# Side-chain swaps in a nanobody against a response regulator receiver protein

The target is a response regulator receiver protein from Bradyrhizobium macuxiense.

Target sequence: MLRGIKRLLRGHGFASELFETGAALLRHGDFQSAVCLILDVNLSDGSGIELRHRLADLGVNLPVIYITGNDNHTTRMAAVASGCIAYLTKPFTARSLIEPIERLLRTAL

Starting nanobody, numbered sequentially rather than by an antibody scheme: QVQLQESGGGLVQPGGSLRLSCAASGSAISDYIVGWYRQPPGKQREWVATIFIRGGTNYADSVKGRFAISRDNAKNTVYLQMNDLKPEDTAVYYCNAVDLWSDSWGQGTQVTVSS

Computed backbone of the complex, before any changes:
Amino acid sequence: MLRGIKRLLRGHGFASELFETGAALLRHGDFQSAVCLILDVNLSDGSGIELRHRLADLGVNLPVIYITGNDNHTTRMAAVASGCIAYLTKPFTARSLIEPIERLLRTAL
Amino acid sequence: QVQLQESGGGLVQPGGSLRLSCAASGSAISDYIVGWYRQPPGKQREWVATIFIRGGTNYADSVKGRFAISRDNAKNTVYLQMNDLKPEDTAVYYCNAVDLWSDSWGQGTQVTVSS
């Protein structure tokens, strides 16, 4: 999954850094140069939605795209309440990931 | 487990400067994301500034351009340089070190800006 997303983003001119856990993102993420976060809702070490909130508490207010393999009403409502620019269920199309990012960059310019 | 101690607070006139220190013990401060927060009288604690493990910094809009967060790994200390202080900066200032799903807080240091 992660390597496939990196190749897809590179094919559309986007650089990316990959992290397998929420802990790795917190320790090694470069939040100052990033334009958005792509978060799995179900990280191996916790909730991607909770991680989004912890980052907001630290002043990181980057746009977020959530990815989940386990969509349900409670998770979707929590993701929407956090203010994401997209909420994608696995499997998802390349367009469904790329289009929100391109839209974000068009409005930011 | 990291333990944090704030210092450097005090009474200062508007337009003055203070430098707060957040000294860490028990662990290297460079392994943590460190935030400064403040609790004004009668209000909830609010975020002020963050220094990330990779050294990037971020600031609340109300302090941007006046405050600077920095880290000295040799002294195991994070600093908050506060310039051009205003009465609304009066608060107890806390530092917080974040480690995954938990965090450690200092005891706080009082900053009072009054003419």

All structures and outcomes here are computed predictions, and none comes from an experiment.

## Step 1: S102G

The binder's S102, in CDR3, only grazes the target's R54. Replacing it with glycine is predicted to be damaging, so the starting sequence remains the working design. The variant has no reliable modelled pose. So faint a contact does not explain the loss, but glycine may make the loop too flexible.

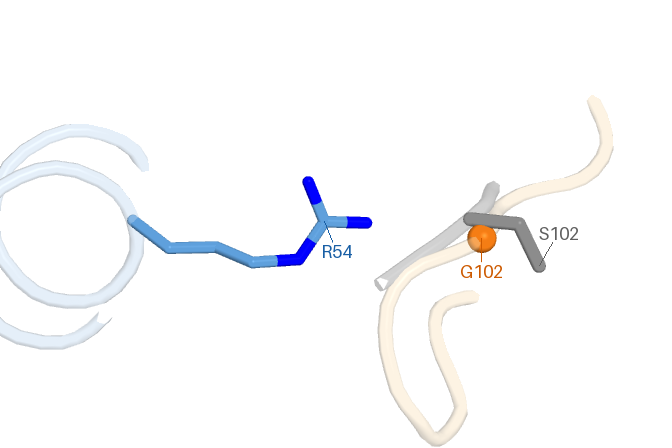
S102G beside the target's R54, with the old side chain in gray, the new one in orange and target residues in blue. Throughout, dashed lines are the polar contacts of just the one model drawn; a bond that most other predictions lack is treated as absent in the text.

## Step 2: I53V

In CDR2, I53 rests against the target's R27. The swap to valine is predicted to be tolerated, with no real change, and is not carried forward. V53 still meets R27, while a few CDR3 contacts shift. A smaller hydrocarbon side chain seems sufficient here.

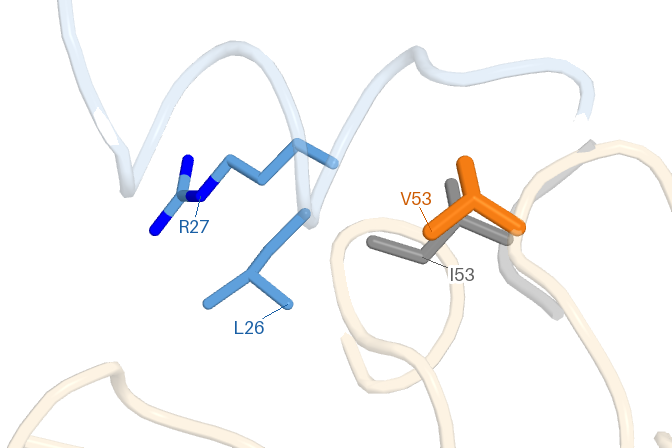
I53V with the target's L26 and R27.

## Step 3: W101I

W101 of CDR3 lies against the target's D45, G46, E50, L51 and R54, and hydrogen-bonds to the D45 backbone and, through its own backbone, to R54. Isoleucine is predicted to be damaging, and tryptophan stays. No dependable pose emerges, probably because isoleucine has neither the ring's broad surface nor its hydrogen-bond donor.

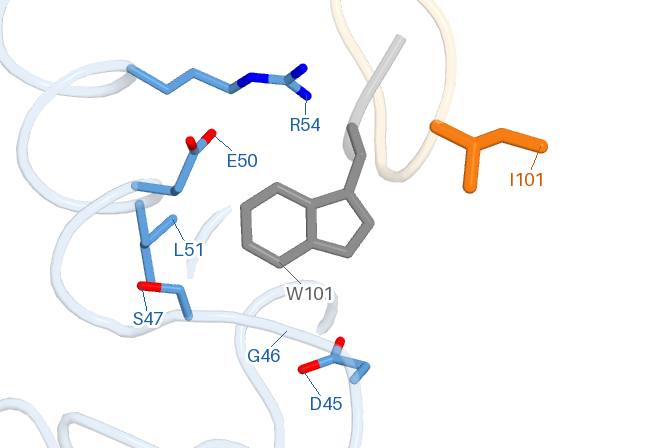
W101I among the target's D45, G46, E50, L51 and R54.

## Step 4: F52S

The CDR2 residue F52 presses on the target's F31 and V60. Serine in its place is predicted to be severely damaging and is discarded. The binder cannot be placed with confidence. A small polar side chain would leave this hydrophobic patch largely uncovered.

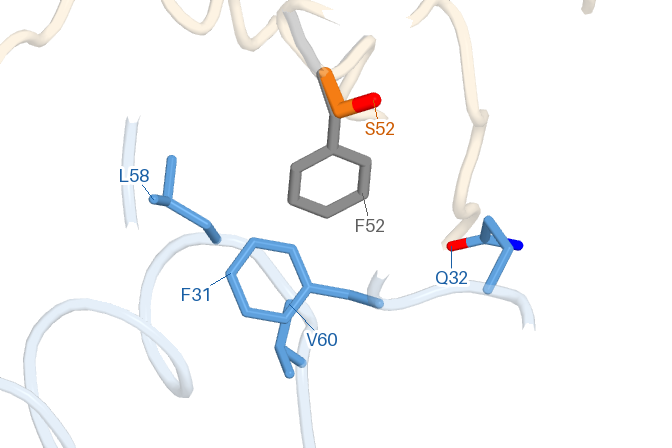
F52S laid onto the earlier design's pose, near the target's F31, Q32, L58 and V60.

## Step 5: F52R

This step replaces the same ring, which covers the target's F31 and V60, with arginine. The swap is predicted to be highly damaging, so F52 remains. Again there is no trustworthy pose. Arginine has length, but its flexible chain and charged tip probably suit a nonpolar patch poorly.

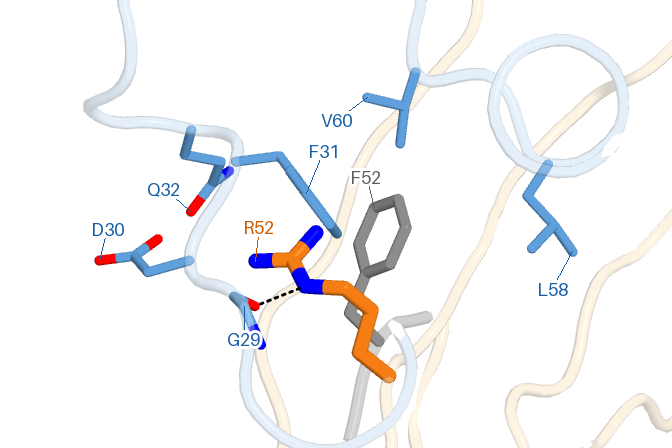
F52R with the target's F31, Q32, L58 and V60.

## Step 6: I33V and D103K

I33 in CDR1 touches the target's L26 and L58, while D103 in CDR3 just brushes the target's R54. Together, valine at 33 and lysine at 103 are predicted to be advantageous, and this variant becomes the working design.

V33 keeps the L58 contact and trades L26 for R27, while the binder's V98 now reaches both target leucines. K103 forms a salt bridge with the target's D57 and lies along its R54, despite their like charges. The new ion pair and the repacking are both plausible contributors, and this step cannot separate them.

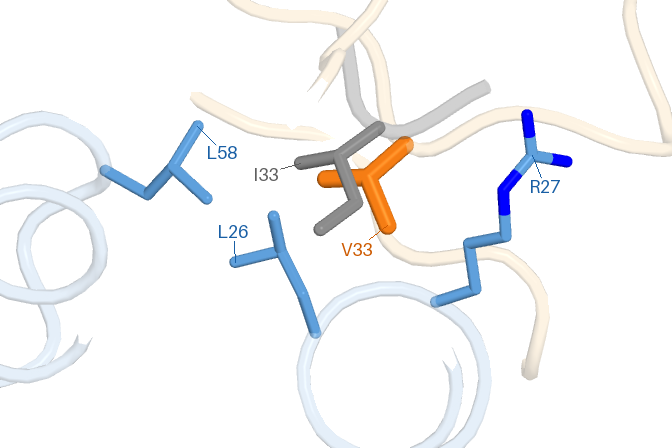
I33V with the target's L26, R27 and L58.

## Step 7: F52Y

Tyrosine adds a hydroxyl to the F52 ring that sits on the target's F31 and V60. This is predicted to be severely damaging, and the working design is unchanged. No convincing pose is found. Aromatic character alone appears insufficient, perhaps because the hydroxyl lacks room or a polar partner.

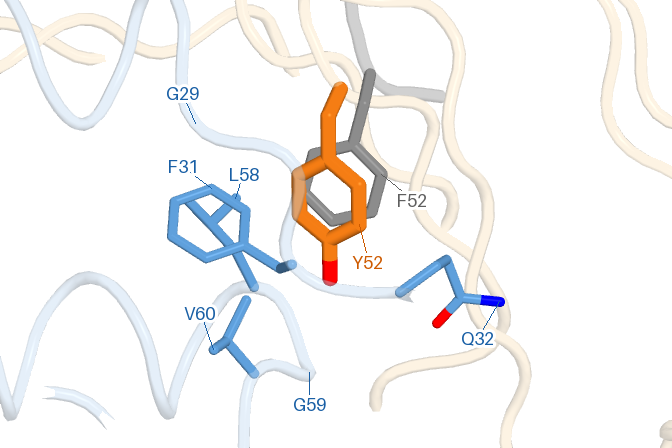
F52Y with the target's G29, F31, Q32 and V60.

## Step 8: I53L

Leucine replaces I53, the binder's contact with the target's R27. The prediction is that the swap is tolerated and essentially neutral, so isoleucine is retained. L53 makes the same contact. As with valine, the exact hydrocarbon shape seems to matter little here.

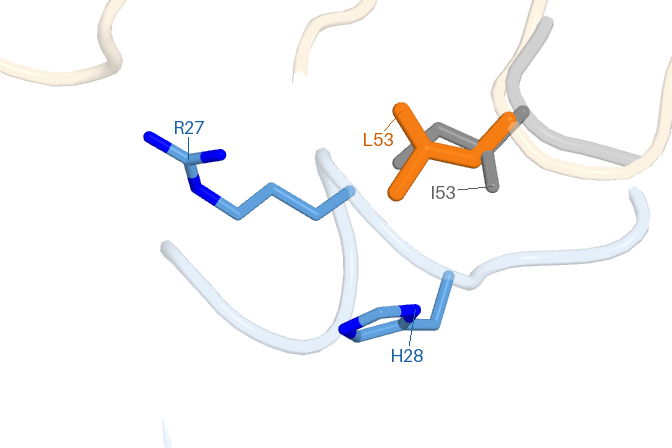
I53L beside the target's R27 and H28.

## Step 9: F52L

Here leucine takes over from F52 opposite the target's F31 and V60. The swap is predicted to be strongly damaging and is dropped. The complex has no reliable pose even though the side chain is still hydrophobic. Taken together, the swaps at 52 suggest a need for phenylalanine's particular size and flat, nonpolar shape.

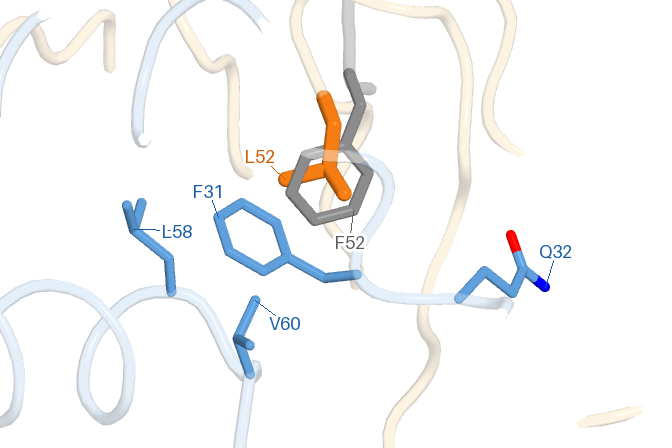
F52L with the target's F31, Q32, L58 and V60.

## Step 10: T50L

T50 in CDR2 touches the target's L58 and hydrogen-bonds to its backbone. A leucine here is predicted to be very damaging, so threonine stays. No pose is well supported. Leucine cannot make the side-chain hydrogen bond, and its extra bulk may crowd the end of the target helix.

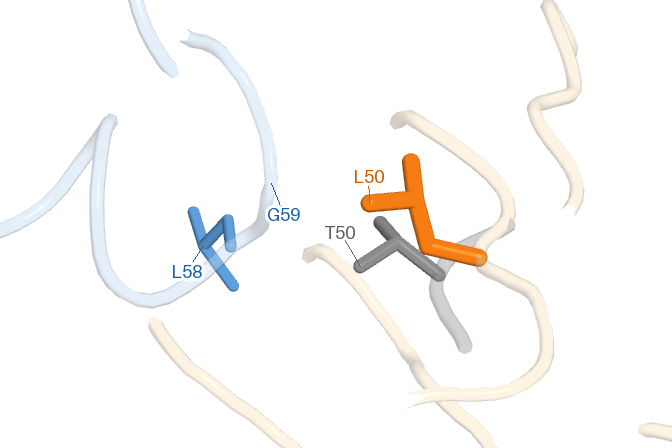
T50L next to the target's L58 and G59.

## Step 11: L100M

In the working design, L100 of CDR3 contacts the target's G22, L26, L51 and R54. Methionine is predicted to be advantageous and is carried forward.

M100 gives up R54 but keeps the others and adds A23, D45 and G46. Its longer, unbranched chain probably fits better between the target's helices and the adjoining loop. Elsewhere, the binder's D31 forms a salt bridge with the target's R27 in place of a backbone hydrogen bond, and binder residues Y32 and V33 lose contact with that arginine.

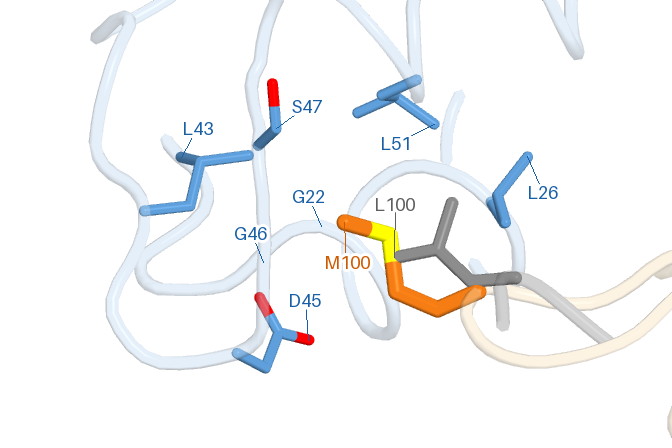
L100M among the target's G22, L26, D45, G46 and L51.

## Step 12: I53T and D99E

I53 leans on the target's R27, and the backbone of D99, in CDR3, hydrogen-bonds to the target's R54. Swapping them for threonine and glutamate is predicted to be severely damaging, and neither is kept.

T53 holds on to R27 and adds a hydrogen bond to its backbone. E99 has no stable contact, and the binder's M100 loses the target's L26, D45 and G46, although W101 picks up D45 and E50. This points to a disturbed CDR3, but neither swap is tested alone.

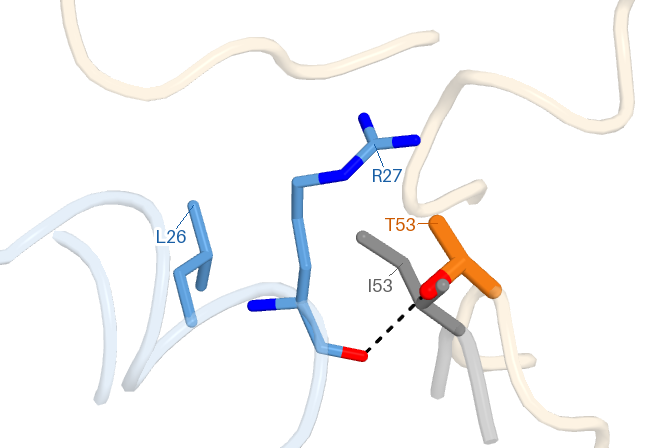
I53T with the target's L26 and R27.

## Step 13: R54H

The binder's own R54, in CDR2, lies against the target's H28 and hydrogen-bonds to its backbone. The swap to histidine is predicted to be advantageous and joins the working design. H54 still touches H28, but its hydrogen bond goes to the backbone of the target's G29. A compact ring may fit this turn better than a long, charged chain.

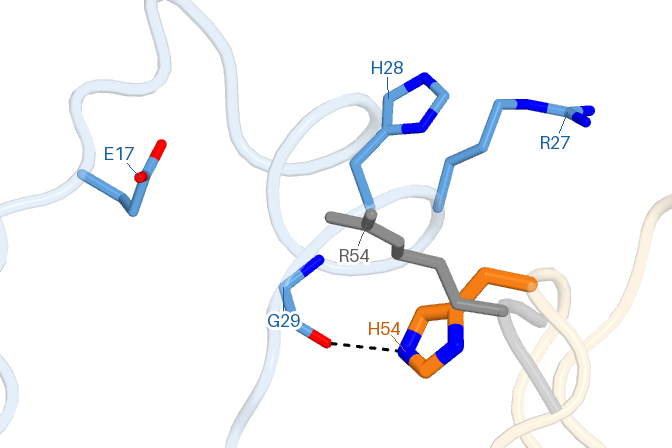
R54H in the binder, with the target's E17, R27, H28 and G29.

## Step 14: K103G

K103 runs along the target's R54 and pairs with its D57. Glycine is predicted to be damaging, and lysine is retained. G103 makes no lasting contact, and the binder's V98 and D99 lose their hold on R54, though M100 gains a backbone bond to it. Both the missing side chain and a looser loop could contribute.

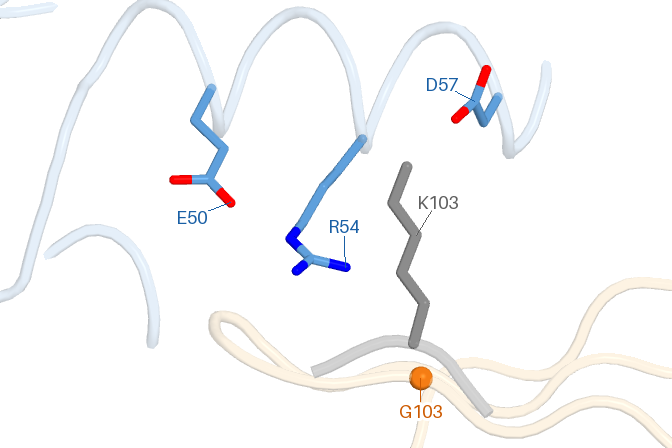
K103G near the target's E50, R54 and D57.

## Step 15: N58L and K103S

The binder's N58, in CDR2, hydrogen-bonds to the backbone of the target's G59, while K103 engages the target's R54 and D57. Leucine at 58 with serine at 103 is predicted to be tolerated, with no net change, and the pair is not adopted.

The new leucine touches the target's V60, and S103 only skims R54. Hydrophobic contact may offset the lost polar bonds, or serine may simply support the loop better than glycine. Either way, the salt bridge appears dispensable in this combination.

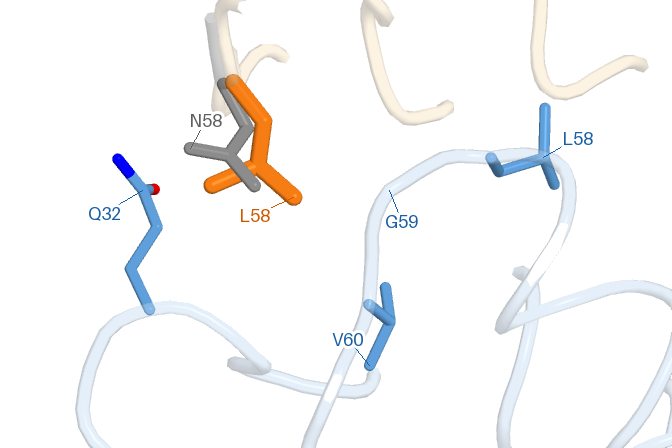
N58L in the binder, with the target's Q32, L58, G59 and V60.

## Step 16: S102T

S102 now hydrogen-bonds through its backbone to the target's R54. Threonine is predicted to be tolerated without benefit, so serine stays. T102 preserves the bond. This fits the idea from step 1 that the position mainly maintains backbone shape.

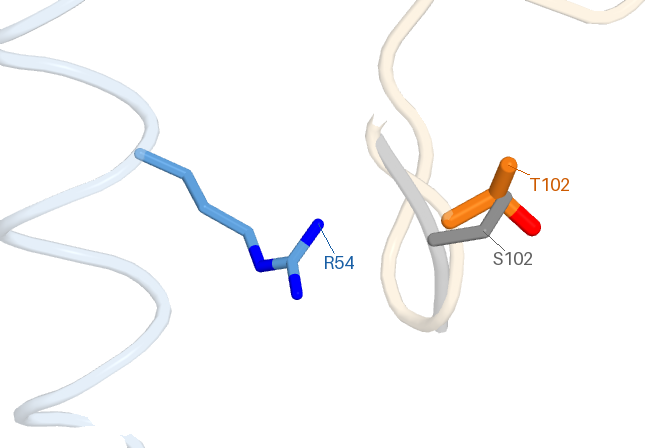
S102T beside the target's R54.

## Step 17: H54R and K103D

H54 contacts the target's H28 and G29, and K103 its R54 and D57. Restoring the starting arginine and aspartate is predicted to be highly damaging, and the working design stands.

The binder's R54 bonds to the H28 backbone again and forms a salt bridge with the target's E17. D103 hardly reaches the target and has no bridge to D57, while the binder's M100 loses L26 and D45. Step 13 suggests that losing histidine accounts for part of the cost. A new salt bridge does not guarantee a better prediction.

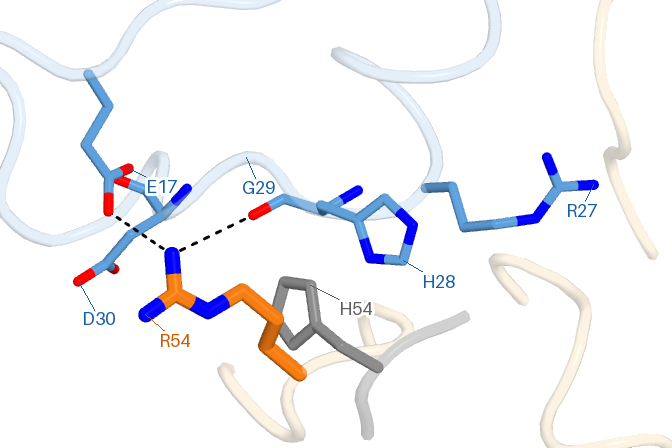
H54R in the binder, with the target's E17, R27, H28 and G29.

## Step 18: G35F and S102T

G35 of CDR1 makes only glancing contact with the target's L58, and the S102 backbone bonds to the target's R54. Phenylalanine at 35 with threonine at 102 is predicted to be severely damaging, and both are set aside. No credible pose results. Because S102T alone is neutral, G35F is the likely cause, presumably by forcing a large ring into too little space.

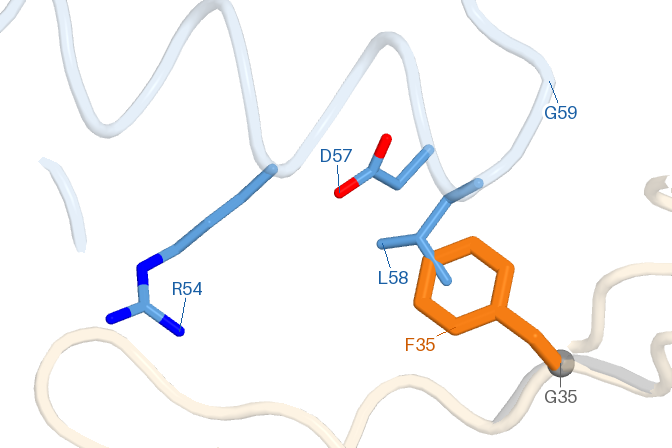
G35F laid onto the earlier design's pose, near the target's R54, D57, L58 and G59.

## Step 19: N58K and D99G

The binder's N58 bonds to the target's G59 backbone, and the D99 backbone bonds to the target's R54. With lysine and glycine in their places, the variant is predicted to be strongly damaging and is rejected. Its pose is unresolved. Lysine may fit poorly near the target's V60, or glycine may loosen CDR3, but the effects cannot be separated.

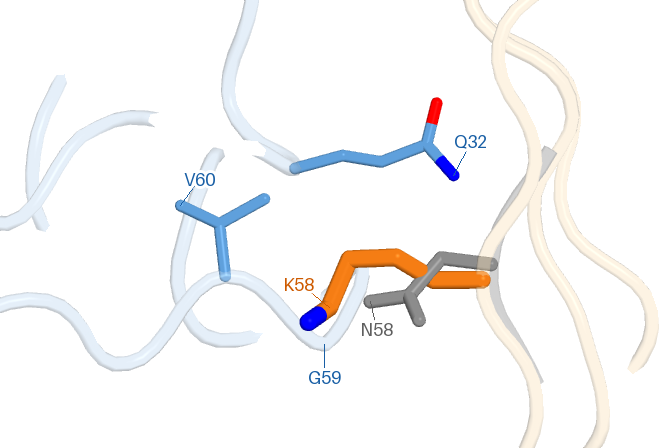
N58K with the target's Q32, G59 and V60.

## What the target wants from a binder

The best design is the working design from step 13, carrying I33V, R54H, L100M and D103K. It is predicted to bind far better than the start, with moderate confidence in the modelled interface.

Final sequence: QVQLQESGGGLVQPGGSLRLSCAASGSAISDYVVGWYRQPPGKQREWVATIFIHGGTNYADSVKGRFAISRDNAKNTVYLQMNDLKPEDTAVYYCNAVDMWSKSWGQGTQVTVSS

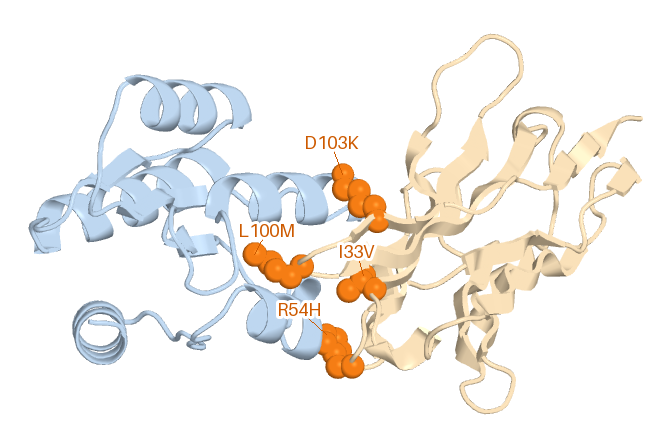
The final complex, with the target in pale blue, the binder in pale orange and side chains that differ from the start as orange spheres.

The predictions favor a close fit around the target's L58, which meets the binder's V33, W47, T50 and V98. Position 50 appears to need a small hydrogen-bonding side chain, and position 35 to stay small. Next door, the target's F31 and V60 call for phenylalanine at binder position 52, where no tested substitute comes close.

At the target's R27 to G29, the favored binder residues are histidine at 54 and an aliphatic side chain at 53, with D31 supplying a modelled salt bridge. In CDR3, the predictions prefer methionine at 100, reaching toward the target's L26 and L51. Tryptophan beats isoleucine at 101 in the starting design, though it is not a main contact in the final model. Serine or threonine suits 102, and lysine at 103 complements the target's D57, although serine passes when paired with N58L.

The changes to avoid are replacing F52, adding bulk at 35 or 50, and putting glycine at 102 or 103. D99 also deserves caution, since both variants that alter it fare much worse in the predictions, albeit alongside other swaps.